Mutating a minibinder against a GrpB domain protein

The starting design was a helical minibinder of 78 residues, set against a GrpB domain protein from leotiomyceta.

Target: MTCSIQDVLKHYEYDPSIVQRVGKRTFEKLPLQIEPPDPAWPQQFQTLKSIIQEALGHKALSISHVGSTAVPNLPAKAIIDIDLTVPDPTAEATYIPALESKGFQFLTREPTWYEHRFFNTNNPYYCNLHVFAHGTAELVRHQIMKEWLTTHEDDRELYARTKMEAMEKSNLLGETVMQYNFRKQQVIREILERAFRAQGFLKENKN

Starting binder: QKNLSDEEAKVLMEIFKARYKRLKEEGASSEVLSALLKAAKDVFNEDQFKQFLVELVKDNGDDDDDFFSAFFPFLSIF

Predicted complex (target, then binder):
């Protein structure tokens, strides 16, 4: 692991003031709906991965299926989440036009948060694409959560219930995707803390 | 100022919301909008700031929902 444990444990502070808005979504927004686990999601990821590899060649250092659709037997929004690493995210001319030529829309840049770049597309499938440098702590956090939910049925079932209950309440109240995400935040933090303890990243409870 | 009462926060939220809406209507740049968001973040505690963003999305529609949801990456991903 090329990042520190401290960086992996660092509590994410939501700060939209550091986000640069560089584009807008032009395709139809996916309704807030949690779908049953779909066995097609792994193949949808493989198709998207091939498209990214065609666009970037050797500059695609890693392409990883992350998020809920990457966890077997987990109900999720039908959006394929991908972590892509490139040699230098700040060298935008080397990868952004190529991704745009494949239908990815460049939406945001976060220079002070891991030099993150965010794209989305719905062609051929709904996809959120996150670009980072190799060794970024957020990549490690995504993999820890994915592995934990894959191997821990109790927390996977807890999270599935949490998403369904959040979806039902948000749809009943006419809430936004942001409000839906806030409803999940505490359970996500609790699950991630258990995963961190199992990795030996956190001090043991003193009680 | 991160210790504002809920009532004080509501008053300031209306002021910030009105200015944000006006700036968007005038076609303000991303940098100008971010400066306003930073000013709001410096005033509100975490829960108040989240509520402020919820109200901005309600006032300004899907573009802001997309924007604010996109950089909650862990919450959006999972």
């Amino acid at each position: 692991m090329t990042c520190s444990i401290q960086d992996v444990l660092k509590h994410y502070e939501y700060d939209p003031s550091i986000v640069q808005r560089v584009g807008k979504r032009t395709f139809e927004k996916l309704p807030l709906q949690i779908e049953p686990p779909d066995p097609a999601w792994p193949q949808q990821f493989q198709t998207l991965k091939s498209i990214i590899q065609e666009a970037l060649g050797h500059k695609a250092l890693s392409i990883s299926h992350v998020g809920s659709t990457a966890v077997p037997n987990l109900p999720a929004k039908a959006i394929i989440d991908i972590d892509l690493t490139v040699p230098d995210p700040t060298a935008e001319a080397t990868y952004i036009p190529a991704l745009e030529s494949k239908g990815f829309q460049f939406l945001t840049r976060e220079p002070t948060w891991y030099e993150h770049r965010f794209f989305n597309t719905n062609n051929p499938y709904y996809c959120n694409l996150h670009v980072f440098a190799h060794g970024t702590a957020e990549l490690v956090r995504h993999q820890i959560m994915k592995e934990w939910l894959t191997t821990h049925e109790d927390d996977r079932e807890l999270y599935a219930r949490t998403k369904m209950e959040a979806m039902e309440k948000s749809n009943l109240l006419g809430e936004t995707v942001m409000q839906y995400n806030f409803r999940k935040q505490q359970v996500i933090r609790e699950i991630l803390e258990r995963a961190f303890r199992a990795q030996g990243f956190l001090k043991e409870n003193k009680n | 100022q991160k210790n504002l009462s809920d009532e004080e926060a509501k008053v300031l939220m209306e002021i910030f919301k009105a200015r944000y809406k006006r700036l968007k209507e005038e076609g303000a740049s991303s940098e100008v909008l971010s400066a306003l968001l930073k000013a709001a973040k410096d005033v509100f505690n975490e829960d108040q700031f989240k509520q402020f963003l919820v109200e901005l999305v309600k006032d300004n529609g899907d573009d802001d929902d997309d924007f604010f949801s996109a950089f909650f990456p862990f919450l959006s991903i999972f």

The binder's second helix lay along the target loop around Pro16, and its third rested on target Met178 and Phe182. An acidic stretch, binder Asp63 to Asp66, faced the target's Arg21, Lys24, Arg25 and Lys29. The phenylalanine-rich fourth and fifth helices and the terminal residue reached across the rest of the site. All structures and binding effects here came from computation, not from measurement.

Mutations are numbered on the binder, and each mutant was compared with the template, the best design up to that point.

The first mutant was Ser69Arg+Ala70Ile, in the fourth helix. Ser69 only grazed target Met178 and Asn181, and Ala70 had no lasting contact. With the starting design as the baseline, the pair raised predicted affinity and became the template. Arg69 hydrogen-bonded to target Thr108 and lay against Phe118, while Ile70 met target Val19. The longer side chains probably reached unused surface, though their separate effects were unknown.

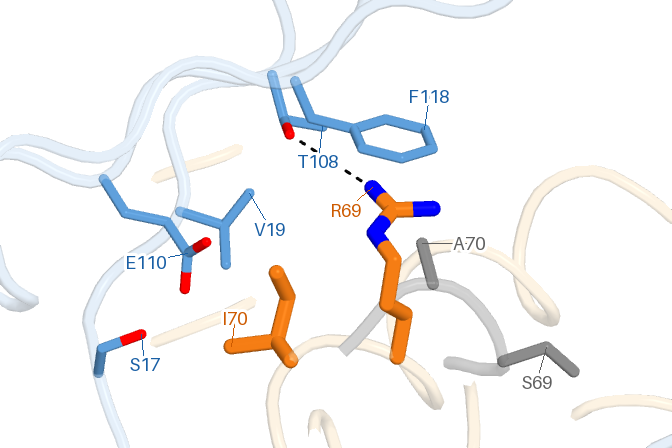
Ser69Arg+Ala70Ile near target Val19, Thr108 and Phe118, with the old binder laid onto the new pose, old side chains gray, new ones orange and target residues blue. Here and below, any dashes link polar atoms that lie close in one sampled model; some don't hold up in repeat predictions, and the text doesn't count them.

Glu46Asp shortened a third-helix residue that hydrogen-bonded to target Gln185 and formed a salt bridge with Arg189. It was predicted to be a poorer binder than the template and was dropped. Asp46 held neither partner, suggesting that the same charge, one methylene shorter, could not span the gap.

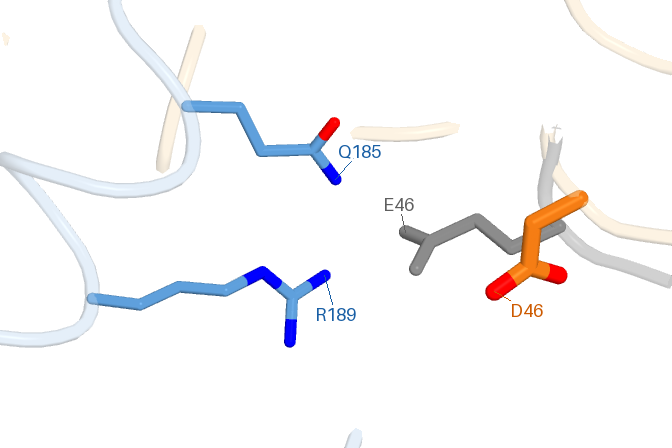
Glu46Asp beside target Gln185 and Arg189.

One turn along, Lys50Phe replaced a lysine that leaned on target Phe182 and hydrogen-bonded to Gln185. With this mutation the binder was expected to bind less strongly, so Lys50 stayed. The ring touched target Met178, Gln179 and Phe182, but the hydrogen bond was gone. Lysine's greasy stem and polar tip apparently suited this mixed surface better.

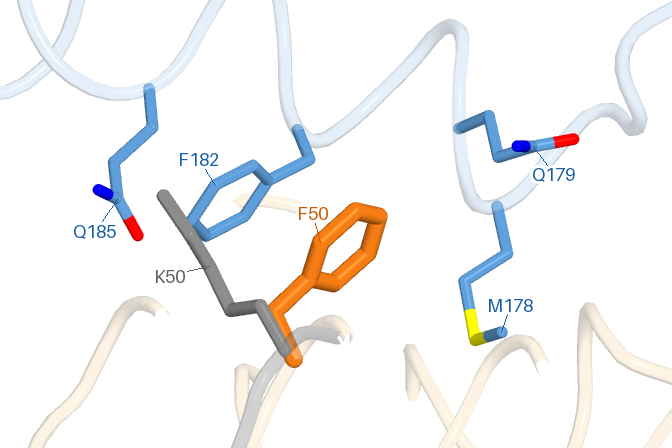
Lys50Phe with target Met178, Gln179, Phe182 and Gln185.

Asp65Glu lengthened a residue at the start of the fourth helix that formed a salt bridge with target Lys29. The model expected binding to rise, and this mutant became the template. Glu65 kept that bridge, added one to target Lys77, and packed against target Lys29 and Val177. The extra reach seemed to let one carboxylate serve both lysines.

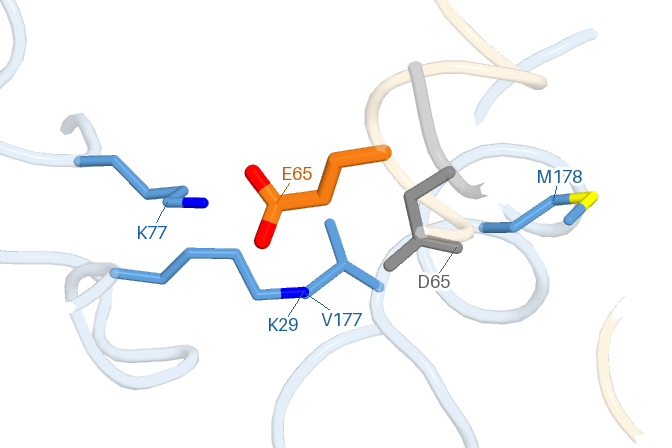
Asp65Glu among target Lys29, Lys77, Val177 and Met178.

Phe72Val changed the link between the fourth and fifth helices, where the ring rested on target Phe182. Relative to the template, it lowered predicted affinity sharply and was discarded. Valine still touched Phe182, so the contacts did not readily explain so large a loss. A small, branched side chain may have filled the space or supported the turn less well.

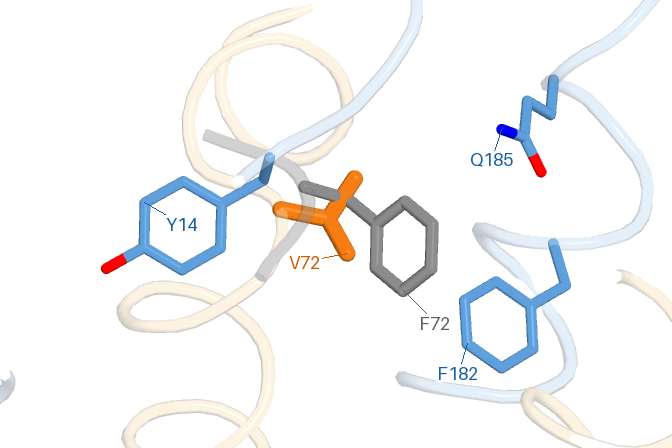
Phe72Val near target Tyr14, Phe182 and Gln185.

Phe68Val altered a fourth-helix residue seated on target Met178, Asn181 and Phe182. This was likely a far poorer binder in the model, and Phe68 was retained. Val68 touched target Val177 and Met178 but no longer Asn181 or Phe182, presumably being too short to cover that face of the target helix.

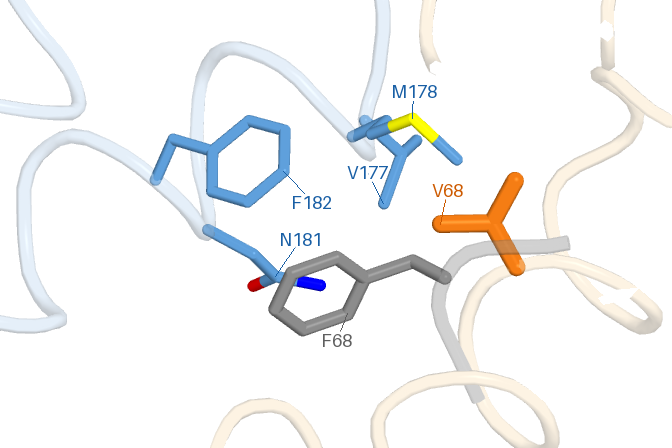
Phe68Val against target Val177, Met178, Asn181 and Phe182.

Glu31Ser, in the second helix, replaced a residue that by now only brushed target Gln20. The mutant was predicted to bind about as strongly as the template, which stayed unchanged. Ser31 made no persistent contact, and there had probably been little to lose at this edge.

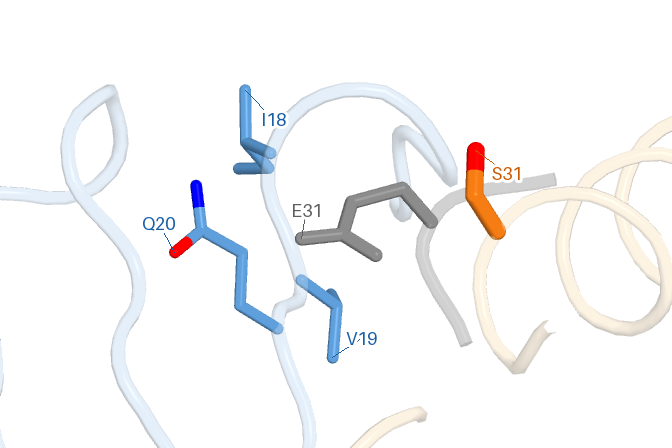
Glu31Ser beside target Ile18, Val19 and Gln20.

Next came Glu65Phe+Pro73Glu+Phe78Ala. Glu65 bridged target Lys29 and Lys77, and Pro73 lay on target Trp113. The terminal Phe78 sat among target Gly67, Met145, Lys146 and Leu149, its backbone hydrogen-bonded to target Ser68, Tyr159 and Lys184. The model expected binding to fall steeply, and the mutant was rejected. The binder took a different pose, with Phe65 on target Arg21 and neither Glu73 nor Ala78 engaged. Losing salt bridges and hydrophobic anchors together was a plausible cause, but no single mutation could be blamed.

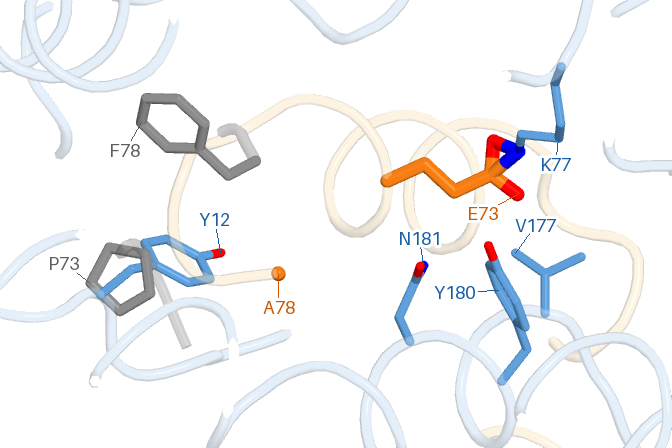
Pro73Glu and Phe78Ala, with the old binder laid onto the new pose, near target Tyr12, Lys77, Val177, Tyr180 and Asn181.

Phe68Tyr+Phe71Arg+Phe74Tyr changed three rings. Phe68 covered target Met178, Asn181 and Phe182, while Phe71 scarcely reached target Tyr14. Phe74, in the fifth helix, nestled among target Arg141, His142, Met145, Ile188 and Leu192. Against the template, the combination greatly lowered predicted affinity and was not kept. The pose shifted, and Arg71 formed a salt bridge with target Glu110. However, Tyr68 lay on target Tyr14 and Met178, away from Asn181 and Phe182, and Tyr74 retained only Ile188 and Leu192. The added hydroxyls may have fitted these sites poorly, although the arginine could also have moved the binder.

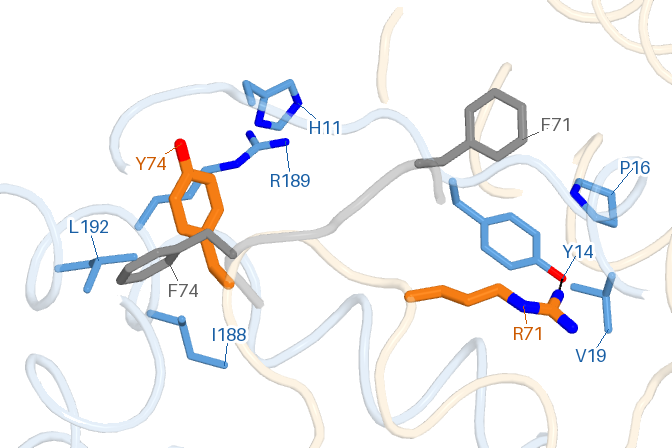
Phe71Arg and Phe74Tyr, with the old binder laid onto the new pose, near target Tyr14, Pro16, Ile188 and Leu192.

Leu75Tyr replaced a fifth-helix leucine packed against target Gln185 and Ile188. It was predicted to be a much poorer binder than the template and was set aside. Tyr75 met target Asn181 instead, and the pose moved. The long, rigid side chain probably could not fit where leucine had.

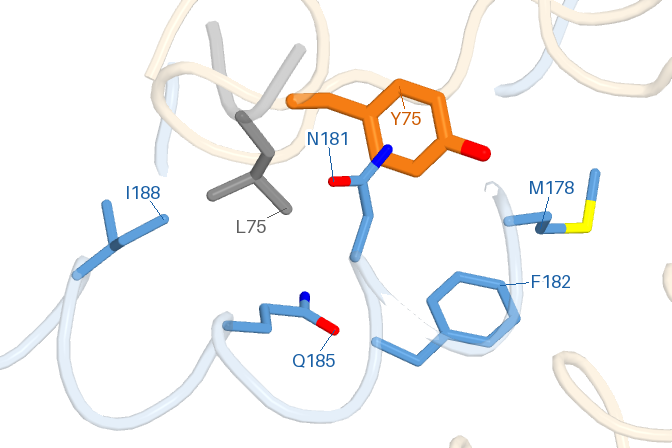
Leu75Tyr near target Asn181, Phe182, Gln185 and Ile188.

Phe78Trp enlarged the terminal ring, which occupied the pocket lined by target Gly67, Met145, Lys146 and Leu149. With this mutation the binder was expected to bind more strongly, and it became the template. Trp78 preserved those contacts and the backbone hydrogen bonds, and also packed against target Ser68 and Val71. The pocket apparently had spare room that the indole filled.

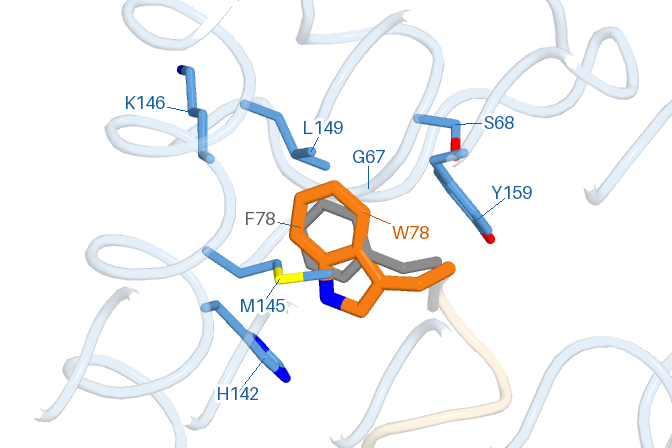
Phe78Trp among target Gly67, Ser68, Met145, Lys146, Leu149 and Tyr159.

Ser30Glu+Ser34Asn+Asp62Leu changed two second-helix residues and one in a loop. Ser30 skimmed target Val19, Gln20 and Arg21. Ser34 touched target Pro16 and hydrogen-bonded to its backbone and to Tyr14, while Asp62 had no regular partner. The model expected binding to rise, and all three were carried forward. Glu30 lay against target Arg21 and formed a salt bridge with it. Asn34 kept the Pro16 contacts but not the Tyr14 bond, Leu62 stayed off the target, and Trp78 lost its backbone bond to target Ser68. The new charge pair was a plausible source of the gain, but was never tested alone.

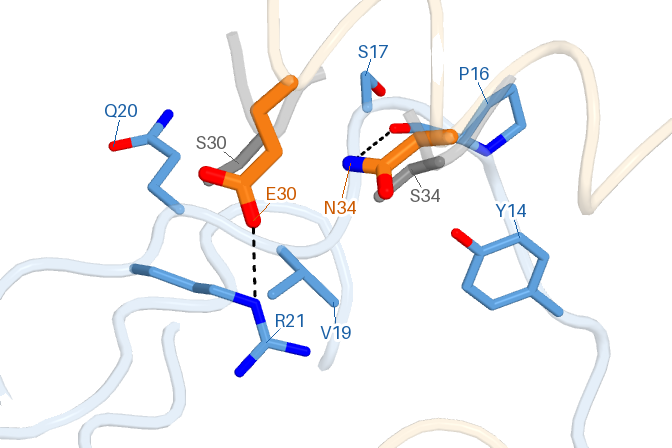
Ser30Glu and Ser34Asn along target Tyr14, Pro16, Val19, Gln20 and Arg21.

In Met13Gln+Ile77Leu, the first-helix Met13 had no sustained target contact, and the fifth-helix Ile77 rested on target His130 and His142. The pair kept predicted affinity near the template's and was not adopted. Gln13 made no contact either. Leu77 gave up His130, kept His142, reached target Val66, Gly67 and Asp81, and made a backbone-to-backbone hydrogen bond with target Ser68. Trp78 meanwhile lost target Val71, so gains and losses may have cancelled.

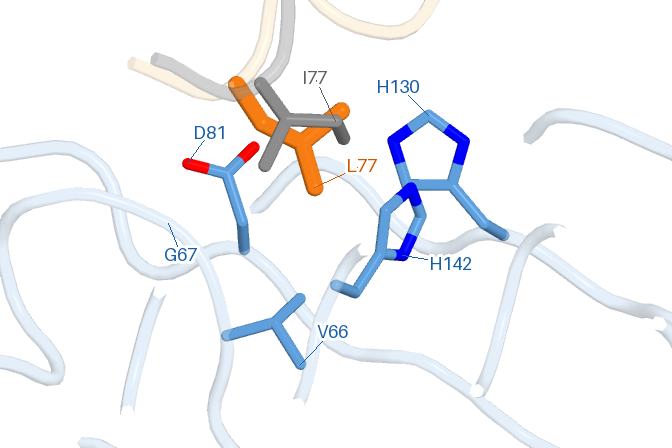
Ile77Leu with target Val66, Gly67, Asp81, His130 and His142.

Phe67Val+Ile77Leu combined the same change at the histidine-facing isoleucine with a smaller residue at fourth-helix Phe67, which only lightly touched target Arg21 and Met178. In the model this was likely on par with the template, which again stayed. Val67 grazed Met178, and Leu77 repeated its previous contacts. Together, the two mutants suggested that position 77 accepted either isomer and that the Phe67 ring contributed little in this pose.

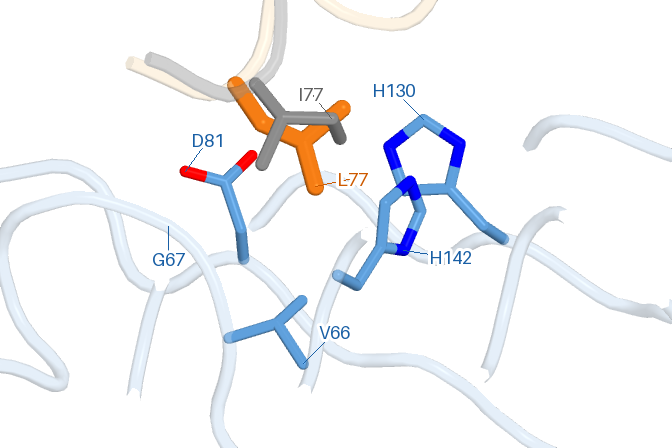
Ile77Leu, from the Phe67Val+Ile77Leu mutant, with target Val66, Gly67, Asp81, His130 and His142.

Arg69Tyr+Phe74Trp replaced the arginine lying on target Phe118 and the ring enclosed by target Arg141, His142, Met145, Ile188 and Leu192. With these mutations the binder was predicted to bind far less strongly, and they were dropped. Tyr69 kept Phe118 and added a hydrogen bond to target Asn128, but Trp74 left its pocket for target Tyr12 and Arg189. As with tyrosine earlier, the site seemed not to accept more than phenylalanine, though neither replacement was tried alone.

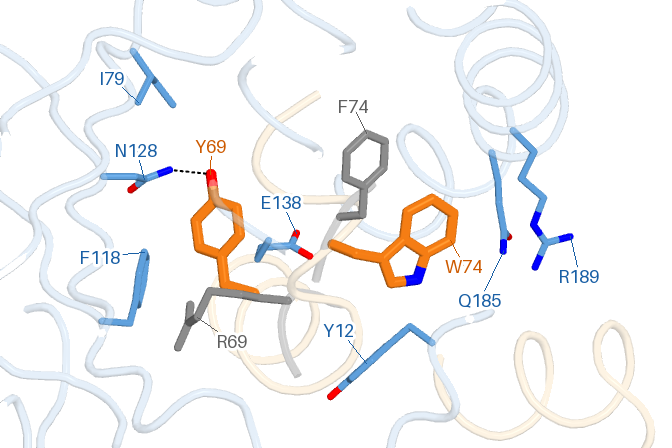
Arg69Tyr+Phe74Trp with target Tyr12, Phe118, Asn128 and Arg189.

The best design overall carried Ser30Glu+Ser34Asn+Asp62Leu+Asp65Glu+Ser69Arg+Ala70Ile+Phe78Trp. It was predicted to bind far better than the start, with a confidently modelled interface.

Final binder: QKNLSDEEAKVLMEIFKARYKRLKEEGASEEVLNALLKAAKDVFNEDQFKQFLVELVKDNGLDDEDFFRIFFPFLSIW

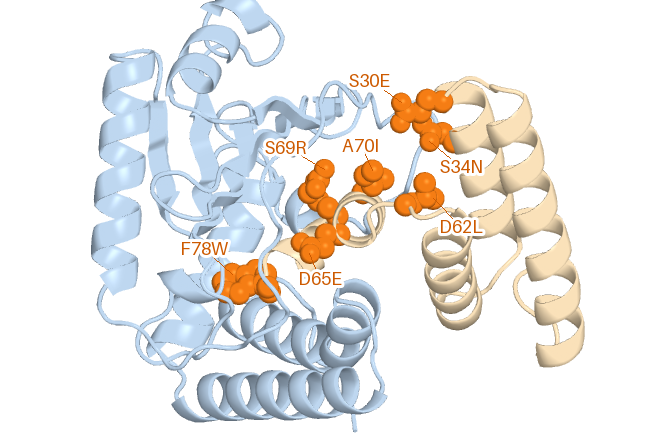
The final complex, with the target pale blue, the binder pale orange and side chains that differ from the start as orange spheres.

The predictions favored a hydrophobic core fitted site by site. They preferred phenylalanine at binder positions 68 and 72, against target Phe182, and leucine at 75, against target Ile188. The terminal pocket by target Leu149 welcomed tryptophan at 78, whereas the pocket by target Leu192 appeared to suit phenylalanine at 74. Arg69 and Ile70 helped as a pair, and positions 31, 67 and 77 seemed tolerant of the changes tried.

Around that core, the predictions favored long charged side chains: glutamate at 46 toward target Arg189, lysine at 50 toward target Gln185, glutamate at 65 by target Lys29, and possibly glutamate at 30 toward target Arg21. They argued against shortening Glu46, trading the hydrogen bond of Lys50 for a ring, shrinking Phe68 or Phe72 to valine, and putting bulkier residues at 75 or, less certainly, at 74.